A histidine sat in the middle of the site, on a helical surface with valines and leucines beside it and lysines and glutamates farther out. It belonged to the target, 50S ribosomal protein L29 from Thermococcus, and the binder facing it was a nanobody of 118 residues.

Target sequence: MENLKLIQKKLEVVKKHKELLMLEEAKLIRMMYQRKAGVSKKLAVVKREKFMALAQEAKLLRILKQNGYPAV

Starting nanobody: QVQLQESGGGLVQPGGSLRLSCAASGFTSSNYYMSWVRQAPGEGREWVSSIRWSSGSTYYADSVKGRFTIARDNVKNTLYLLMDSLKSDDTAVYYCARYDFGTPEVSWGQGTQVTVSS

All structures and binding effects here were computed, and would need confirming by experiment. Residues are numbered sequentially along each chain, not by an antibody scheme. Each variant was made from the baseline, the best design up to that point, and compared with it.

The first mutation, S50N, replaced a CDR2 serine that hydrogen-bonded to that histidine, target His17. In predicted binding, the variant underperformed the baseline. It could not be placed reliably on the target, so its contacts were unknown. Asparagine can also form hydrogen bonds, but it may have been too long for a spot that suited a small hydroxyl.

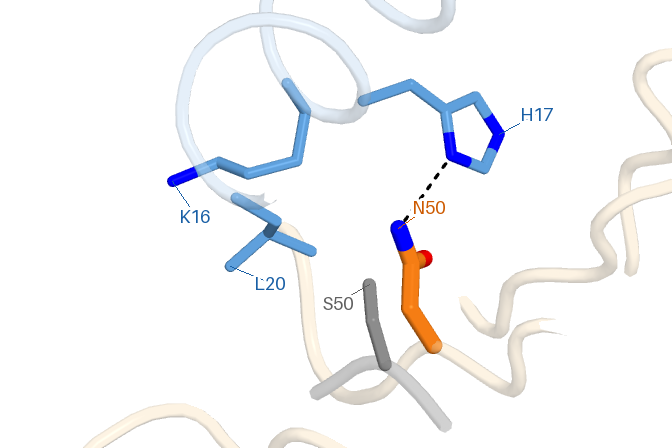
S50N, with the old side chain in gray, the new one in orange, and target Lys16, His17 and Leu20 in blue. Throughout, dashed lines are the polar contacts of just the one model drawn; a bond that most other predictions lack is treated as absent in the text.

In CDR3, F101D put aspartate in place of a phenylalanine that lay against target Leu21 and Glu49. The interface was predicted to become much weaker, and no dependable bound structure emerged. A likely cause was repulsion between the new carboxylate and that of Glu49.

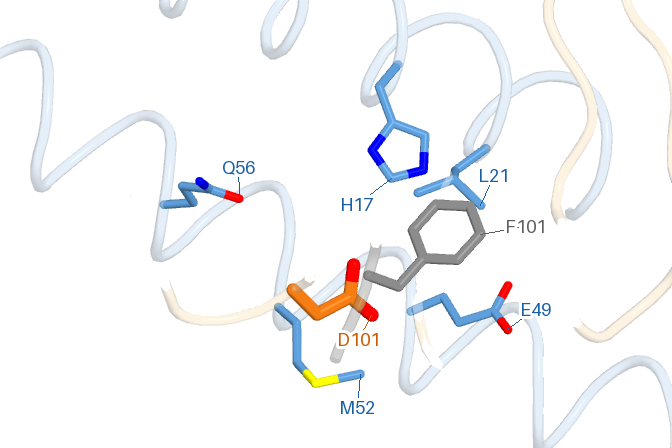
F101D beside target His17, Leu21, Glu49, Met52 and Gln56.

Y99I exchanged the CDR3 tyrosine resting on target Val14 and His17 for isoleucine. Computed binding went down sharply, and the position of the nanobody became uncertain. A short, branched side chain probably could not fill the space of a flat ring with a polar tip.

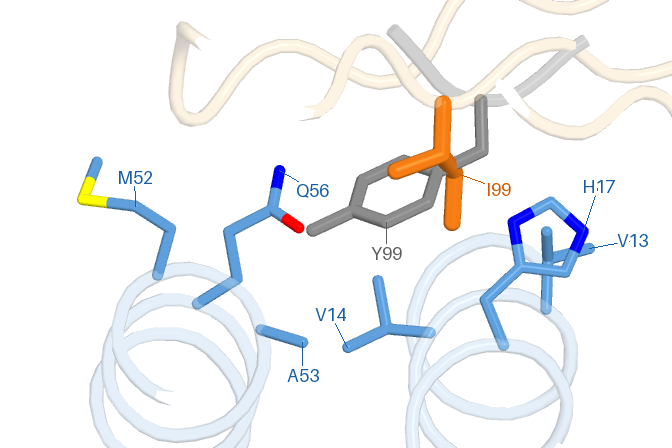
Y99I among target Val13, Val14, His17, Met52, Ala53 and Gln56.

Y59F removed the hydroxyl from a CDR2 tyrosine that touched target Leu20 and Glu24 and hydrogen-bonded to the latter. Set against the baseline, its predicted binding was judged better, and the mutation was carried forward. Phe59 kept the packing on both residues without the hydrogen bond. That bond may not have repaid the cost of stripping water from the hydroxyl, particularly as Glu24 already had partners in binder Tyr33 and Arg52.

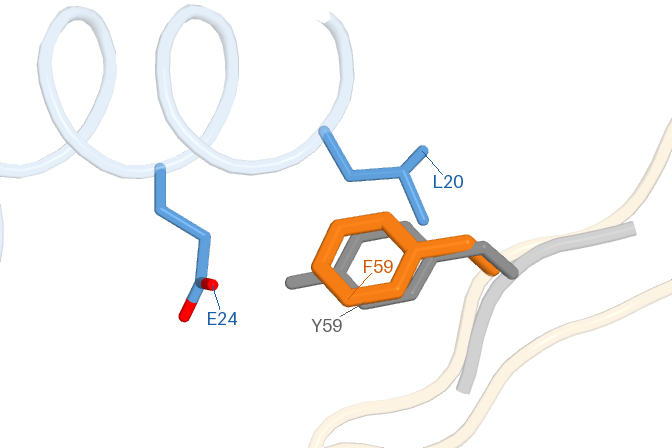
Y59F next to target Leu20 and Glu24.

G102M gave a long side chain to a CDR3 glycine that only grazed target Met52. The variant was expected to associate about as readily as the baseline, and glycine stayed. Met102 did settle against target Met52, and binder Arg52 gained packing on target Glu24. The cost of ordering a flexible side chain perhaps cancelled the added contact.

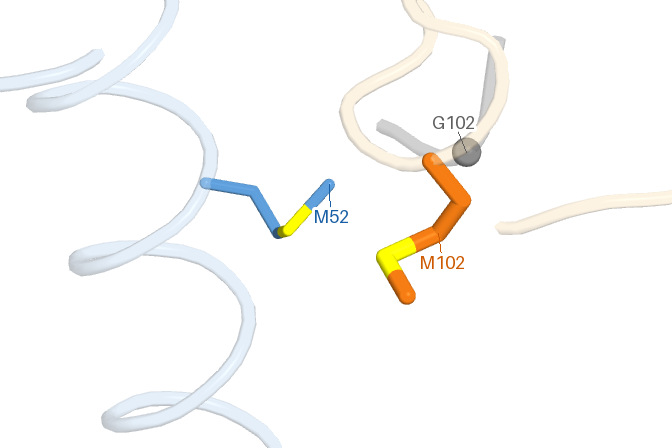
G102M with target Met52.

In CDR1, S35G deleted the side chain of another serine hydrogen-bonded to target His17. This binder was predicted to bind far less avidly than the baseline. Its complex was too uncertain to interpret, but glycine has no hydroxyl to offer the histidine and may also have loosened the backbone.

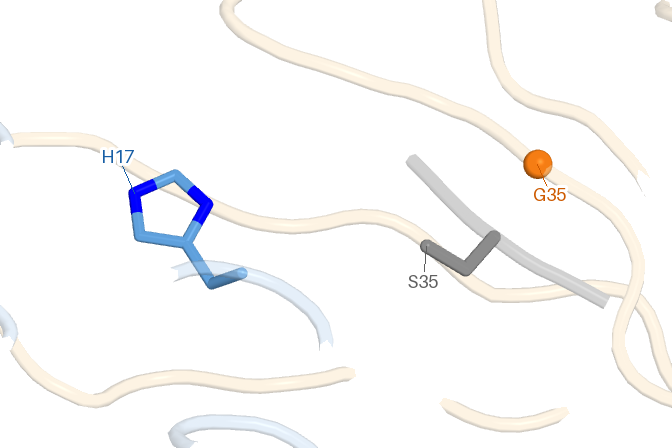
S35G facing target His17.

Y33P placed proline at a CDR1 position where tyrosine covered target His17, Leu20 and Leu21 and hydrogen-bonded to Glu24. The variant's modelled binding fell far short of the baseline, with no trustworthy placement on the target. Proline has neither the reach nor the hydroxyl of tyrosine, and its constrained backbone could have added strain.

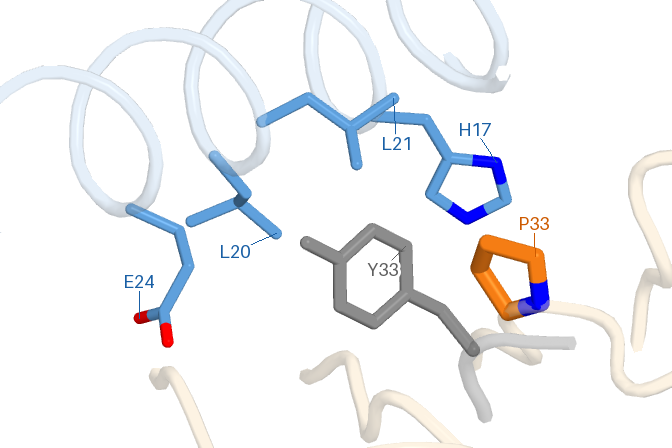
Y33P with target His17, Leu20, Leu21 and Glu24.

F101N returned to the CDR3 phenylalanine on target Leu21 and Glu49, this time with asparagine. The computed interface became stronger, and the mutation joined Y59F in the baseline. Asn101 stayed against Glu49 and gave up Leu21, so the aromatic ring appeared dispensable. Asparagine and aspartate are nearly the same size, and their opposite outcomes suggested that charge had been the trouble with F101D. A neutral amide can sit beside a glutamate without repelling it.

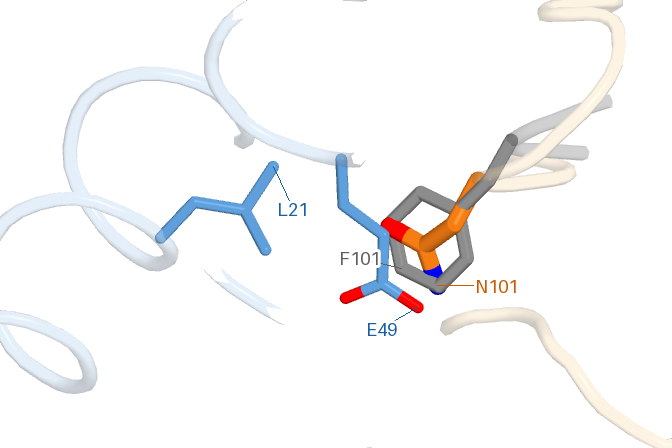
F101N near target Leu21 and Glu49.

F59Y restored the hydroxyl to the CDR2 ring lying on target Leu20 and Glu24. Predicted binding went down, so Phe59 remained. The hydrogen bond to Glu24 reappeared, yet phenylalanine was again preferred, now with Asn101 in the binder. This supported the idea that a hydrogen bond can cost more in lost hydration than it returns.

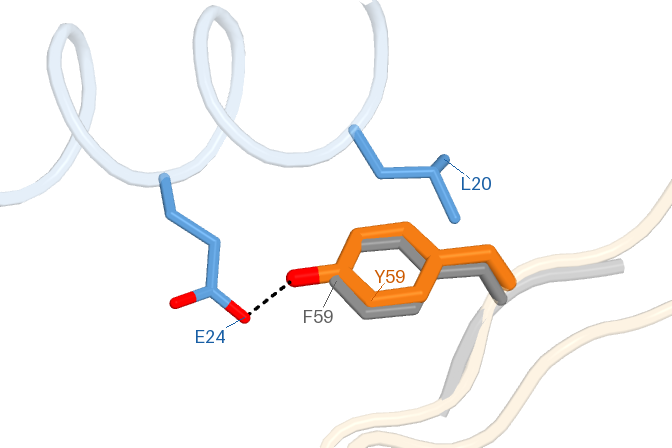
F59Y against target Leu20 and Glu24.

T103L substituted leucine for a CDR3 threonine that made only glancing contact with target Met52. Compared with the baseline, its computed binding was judged far worse, and the bound arrangement was unresolved. So slight an original contact did not explain the loss, although threonine may have helped to shape the loop.

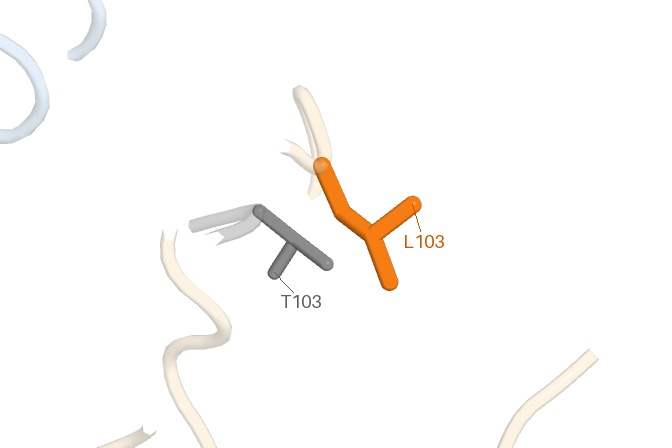
T103L, with no target residue near enough to be drawn.

Y99F took the hydroxyl off CDR3 Tyr99, which in this baseline leaned on target Val13, Val14 and His17. The variant was predicted to associate much less readily. Its ring left the valines and lay on target Lys16 and His17, while binder Pro104 lost target Gln56 and binder Trp108 lost target Lys9. The hydroxyl may have kept the ring oriented, though it had shown no hydrogen bond to the target. The same chemical change thus had opposite effects at binder positions 59 and 99.

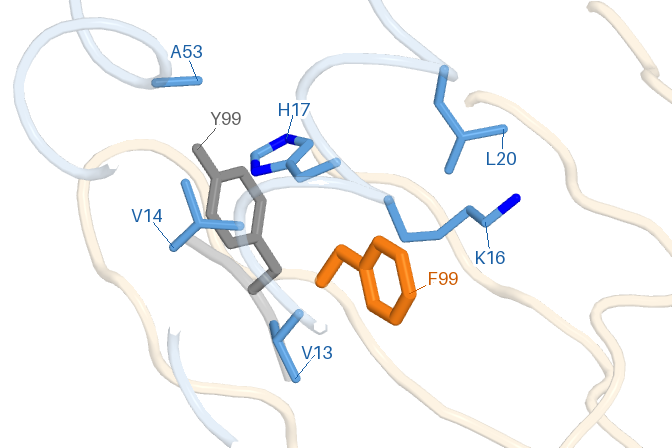
Y99F among target Val13, Val14, Lys16, His17, Leu20 and Ala53.

P104A changed a CDR3 proline that rested against target Met52 and Gln56. The binder was expected to bind more avidly, and it became the baseline. Ala104 no longer touched Met52, but it kept its contact with Gln56 and added a backbone hydrogen bond to it. Replacing proline frees a backbone NH and relaxes the chain, either of which could have allowed that bond.

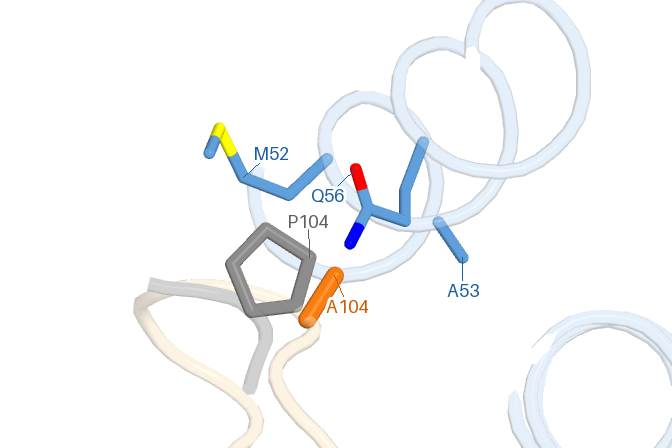
P104A beside target Met52, Ala53 and Gln56.

S50W introduced tryptophan where the CDR2 serine bonded to target His17. In the prediction, it underperformed the baseline by a wide margin. Trp50 spread over target Lys16, His17 and Leu20, but binder Ser35 also lost its bond to His17, binder Tyr33 left target Leu21, and framework Trp47 traded target Leu20 for Val13. The bulky ring seemed to have displaced its neighbours, consistent with the limited room suggested by S50N.

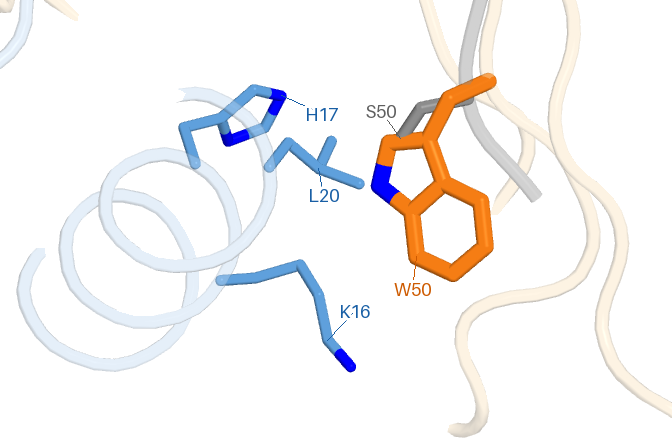
S50W with target Lys16, His17 and Leu20.

N31R put arginine in place of a CDR1 asparagine hydrogen-bonded to target Glu49. The modelled interface became neither clearly stronger nor weaker, and Asn31 was kept. Arg31 formed no salt bridge with Glu49, lying instead on target Val45, close to the positive charge of target Arg48. The new packing may have just offset the lost bond and the repulsion.

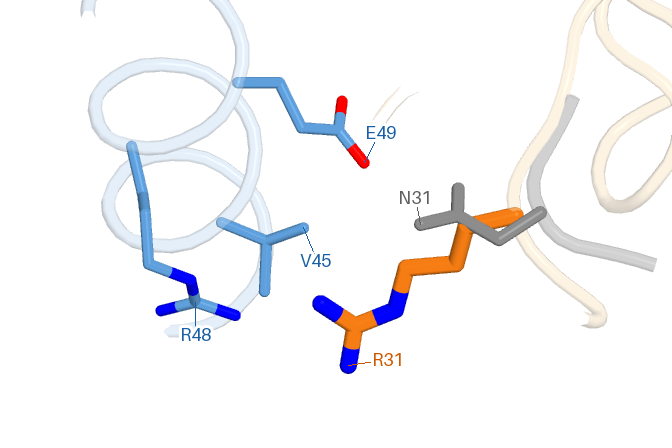
N31R near target Val45, Arg48 and Glu49.

Y99L replaced the CDR3 tyrosine on target Val14 and His17 with leucine. Binding went down in the prediction. Leu99 touched target Val13, Val14 and His17, but the histidine lost its hydrogen bonds to binder Ser35 and Ser50 and bonded to binder Asn101 instead. With isoleucine, phenylalanine and leucine all disfavored, hydrophobic contact alone seemed insufficient, and the whole tyrosine was probably needed to hold the local geometry.

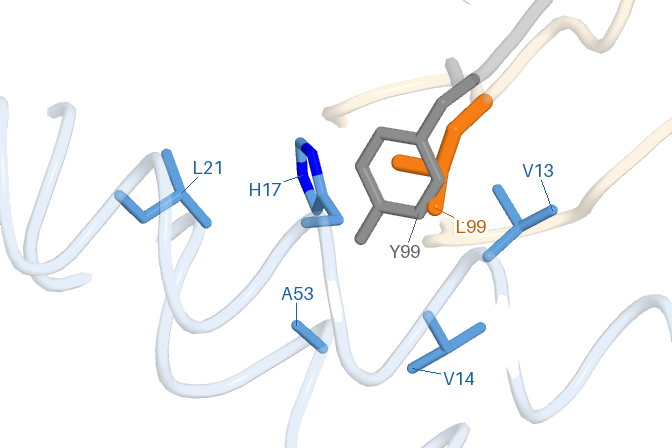
Y99L among target Val13, Val14, His17, Leu21 and Ala53.

S35D brought aspartate to the CDR1 serine position that bonded to target His17. Its predicted binding was judged far worse than that of the baseline, and no reliable complex was obtained. Aspartate can pair with histidine, but burying a larger, charged group here was probably costly. Together with S35G, this pointed to a need for a small, neutral hydrogen-bonding group.

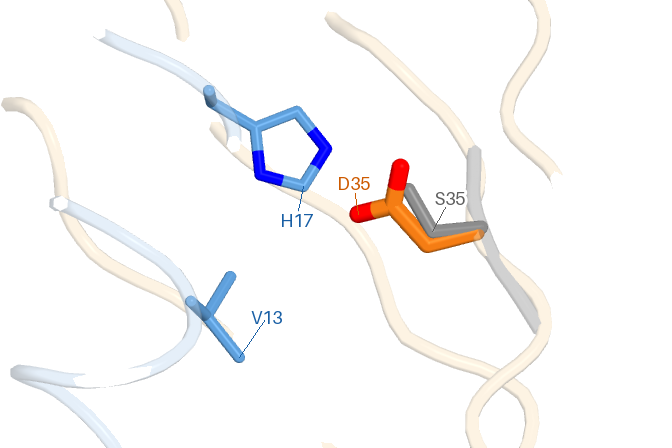
S35D laid onto the earlier design's pose, with target Val13 and His17.

Y33V set valine where the CDR1 tyrosine spanned target His17, Leu20 and Leu21 and bonded to Glu24. The variant was expected to associate less readily than the baseline. Val33 reached only His17, which again exchanged binder Ser35 and Ser50 for Asn101. In the framework, Arg45 gained packing on target Glu12 and Trp108 bonded to the backbone of target Lys9, apparently too little to make up for the losses at the centre.

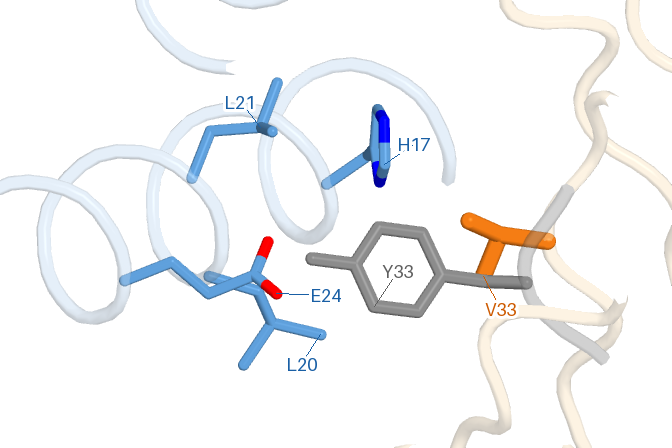
Y33V facing target His17, Leu20, Leu21 and Glu24.

R52Y swapped in tyrosine for the CDR2 arginine that formed salt bridges with target Glu24 and Glu49. This binder was predicted to bind far less avidly. Tyr52 found no lasting contact with the target, and binder Tyr33 lost its hydrogen bond to Glu24. The arginine had probably both balanced the acidic patch and held Glu24 in position, which a neutral ring could not do.

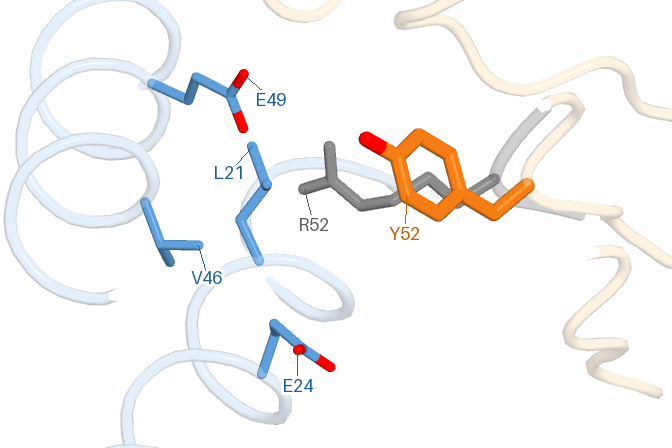
R52Y with target Leu21, Glu24, Val46 and Glu49.

Y33L put leucine in place of the CDR1 tyrosine lying across target His17, Leu20 and Leu21 with its hydrogen bond to Glu24. In computed binding, it greatly underperformed the baseline. Leu33 touched only His17, which once more bonded to binder Asn101 in place of the serines. Binder Phe59 lost target Glu24, while binder Arg45 gained packing on target Glu12. Like proline and valine, leucine seemed unable to match the span of tyrosine, though the contacts did not clearly explain why it fared worse than valine.

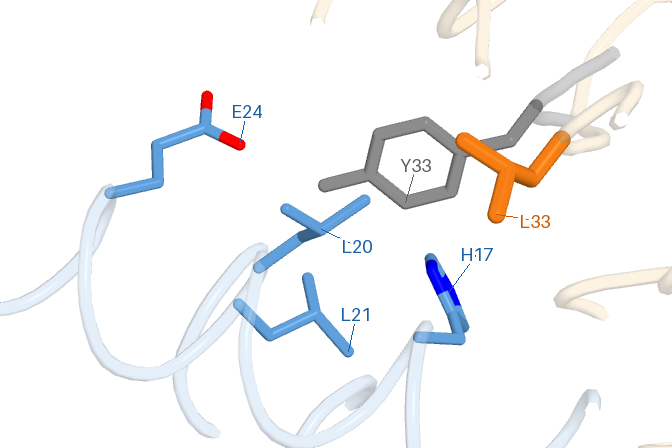
Y33L beside target His17, Leu20, Leu21 and Glu24.

The best design overall carried Y59F, F101N and P104A. Its predicted binding was far better than that of the starting nanobody, and its interface was modelled with confidence.

Final nanobody: QVQLQESGGGLVQPGGSLRLSCAASGFTSSNYYMSWVRQAPGEGREWVSSIRWSSGSTFYADSVKGRFTIARDNVKNTLYLLMDSLKSDDTAVYYCARYDNGTAEVSWGQGTQVTVSS

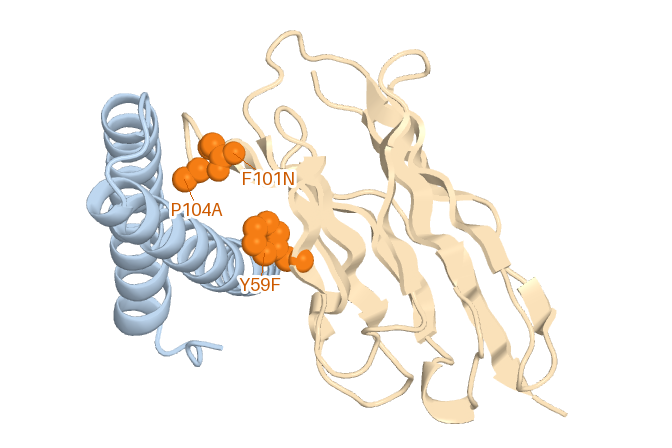
The whole final complex, with the target in pale blue, the binder in pale orange and the side chains changed by Y59F, F101N and P104A as orange spheres.

Against this target, the predictions favored a binder that enclosed His17, with small hydroxyls from Ser35 and Ser50 and tyrosine rings at positions 33 and 99. They also favored a positive charge at binder position 52, bridging target Glu24 and Glu49. Every replacement tried at these positions lowered predicted binding. Binder Arg45, Trp47, Val106 and Trp108 covered the target helix from Lys9 to Leu20, but they were never varied.

Around that core, the predictions preferred a ring without a hydroxyl at binder position 59, a neutral amide at 101, and alanine at 104, where the backbone could bond to target Gln56. Longer side chains at binder positions 31 and 102 brought no clear benefit. The binder changes to avoid were negative charge at 35 or 101, glycine at 35, added bulk at 50, leucine at 103, and the loss of Arg52 or either core tyrosine.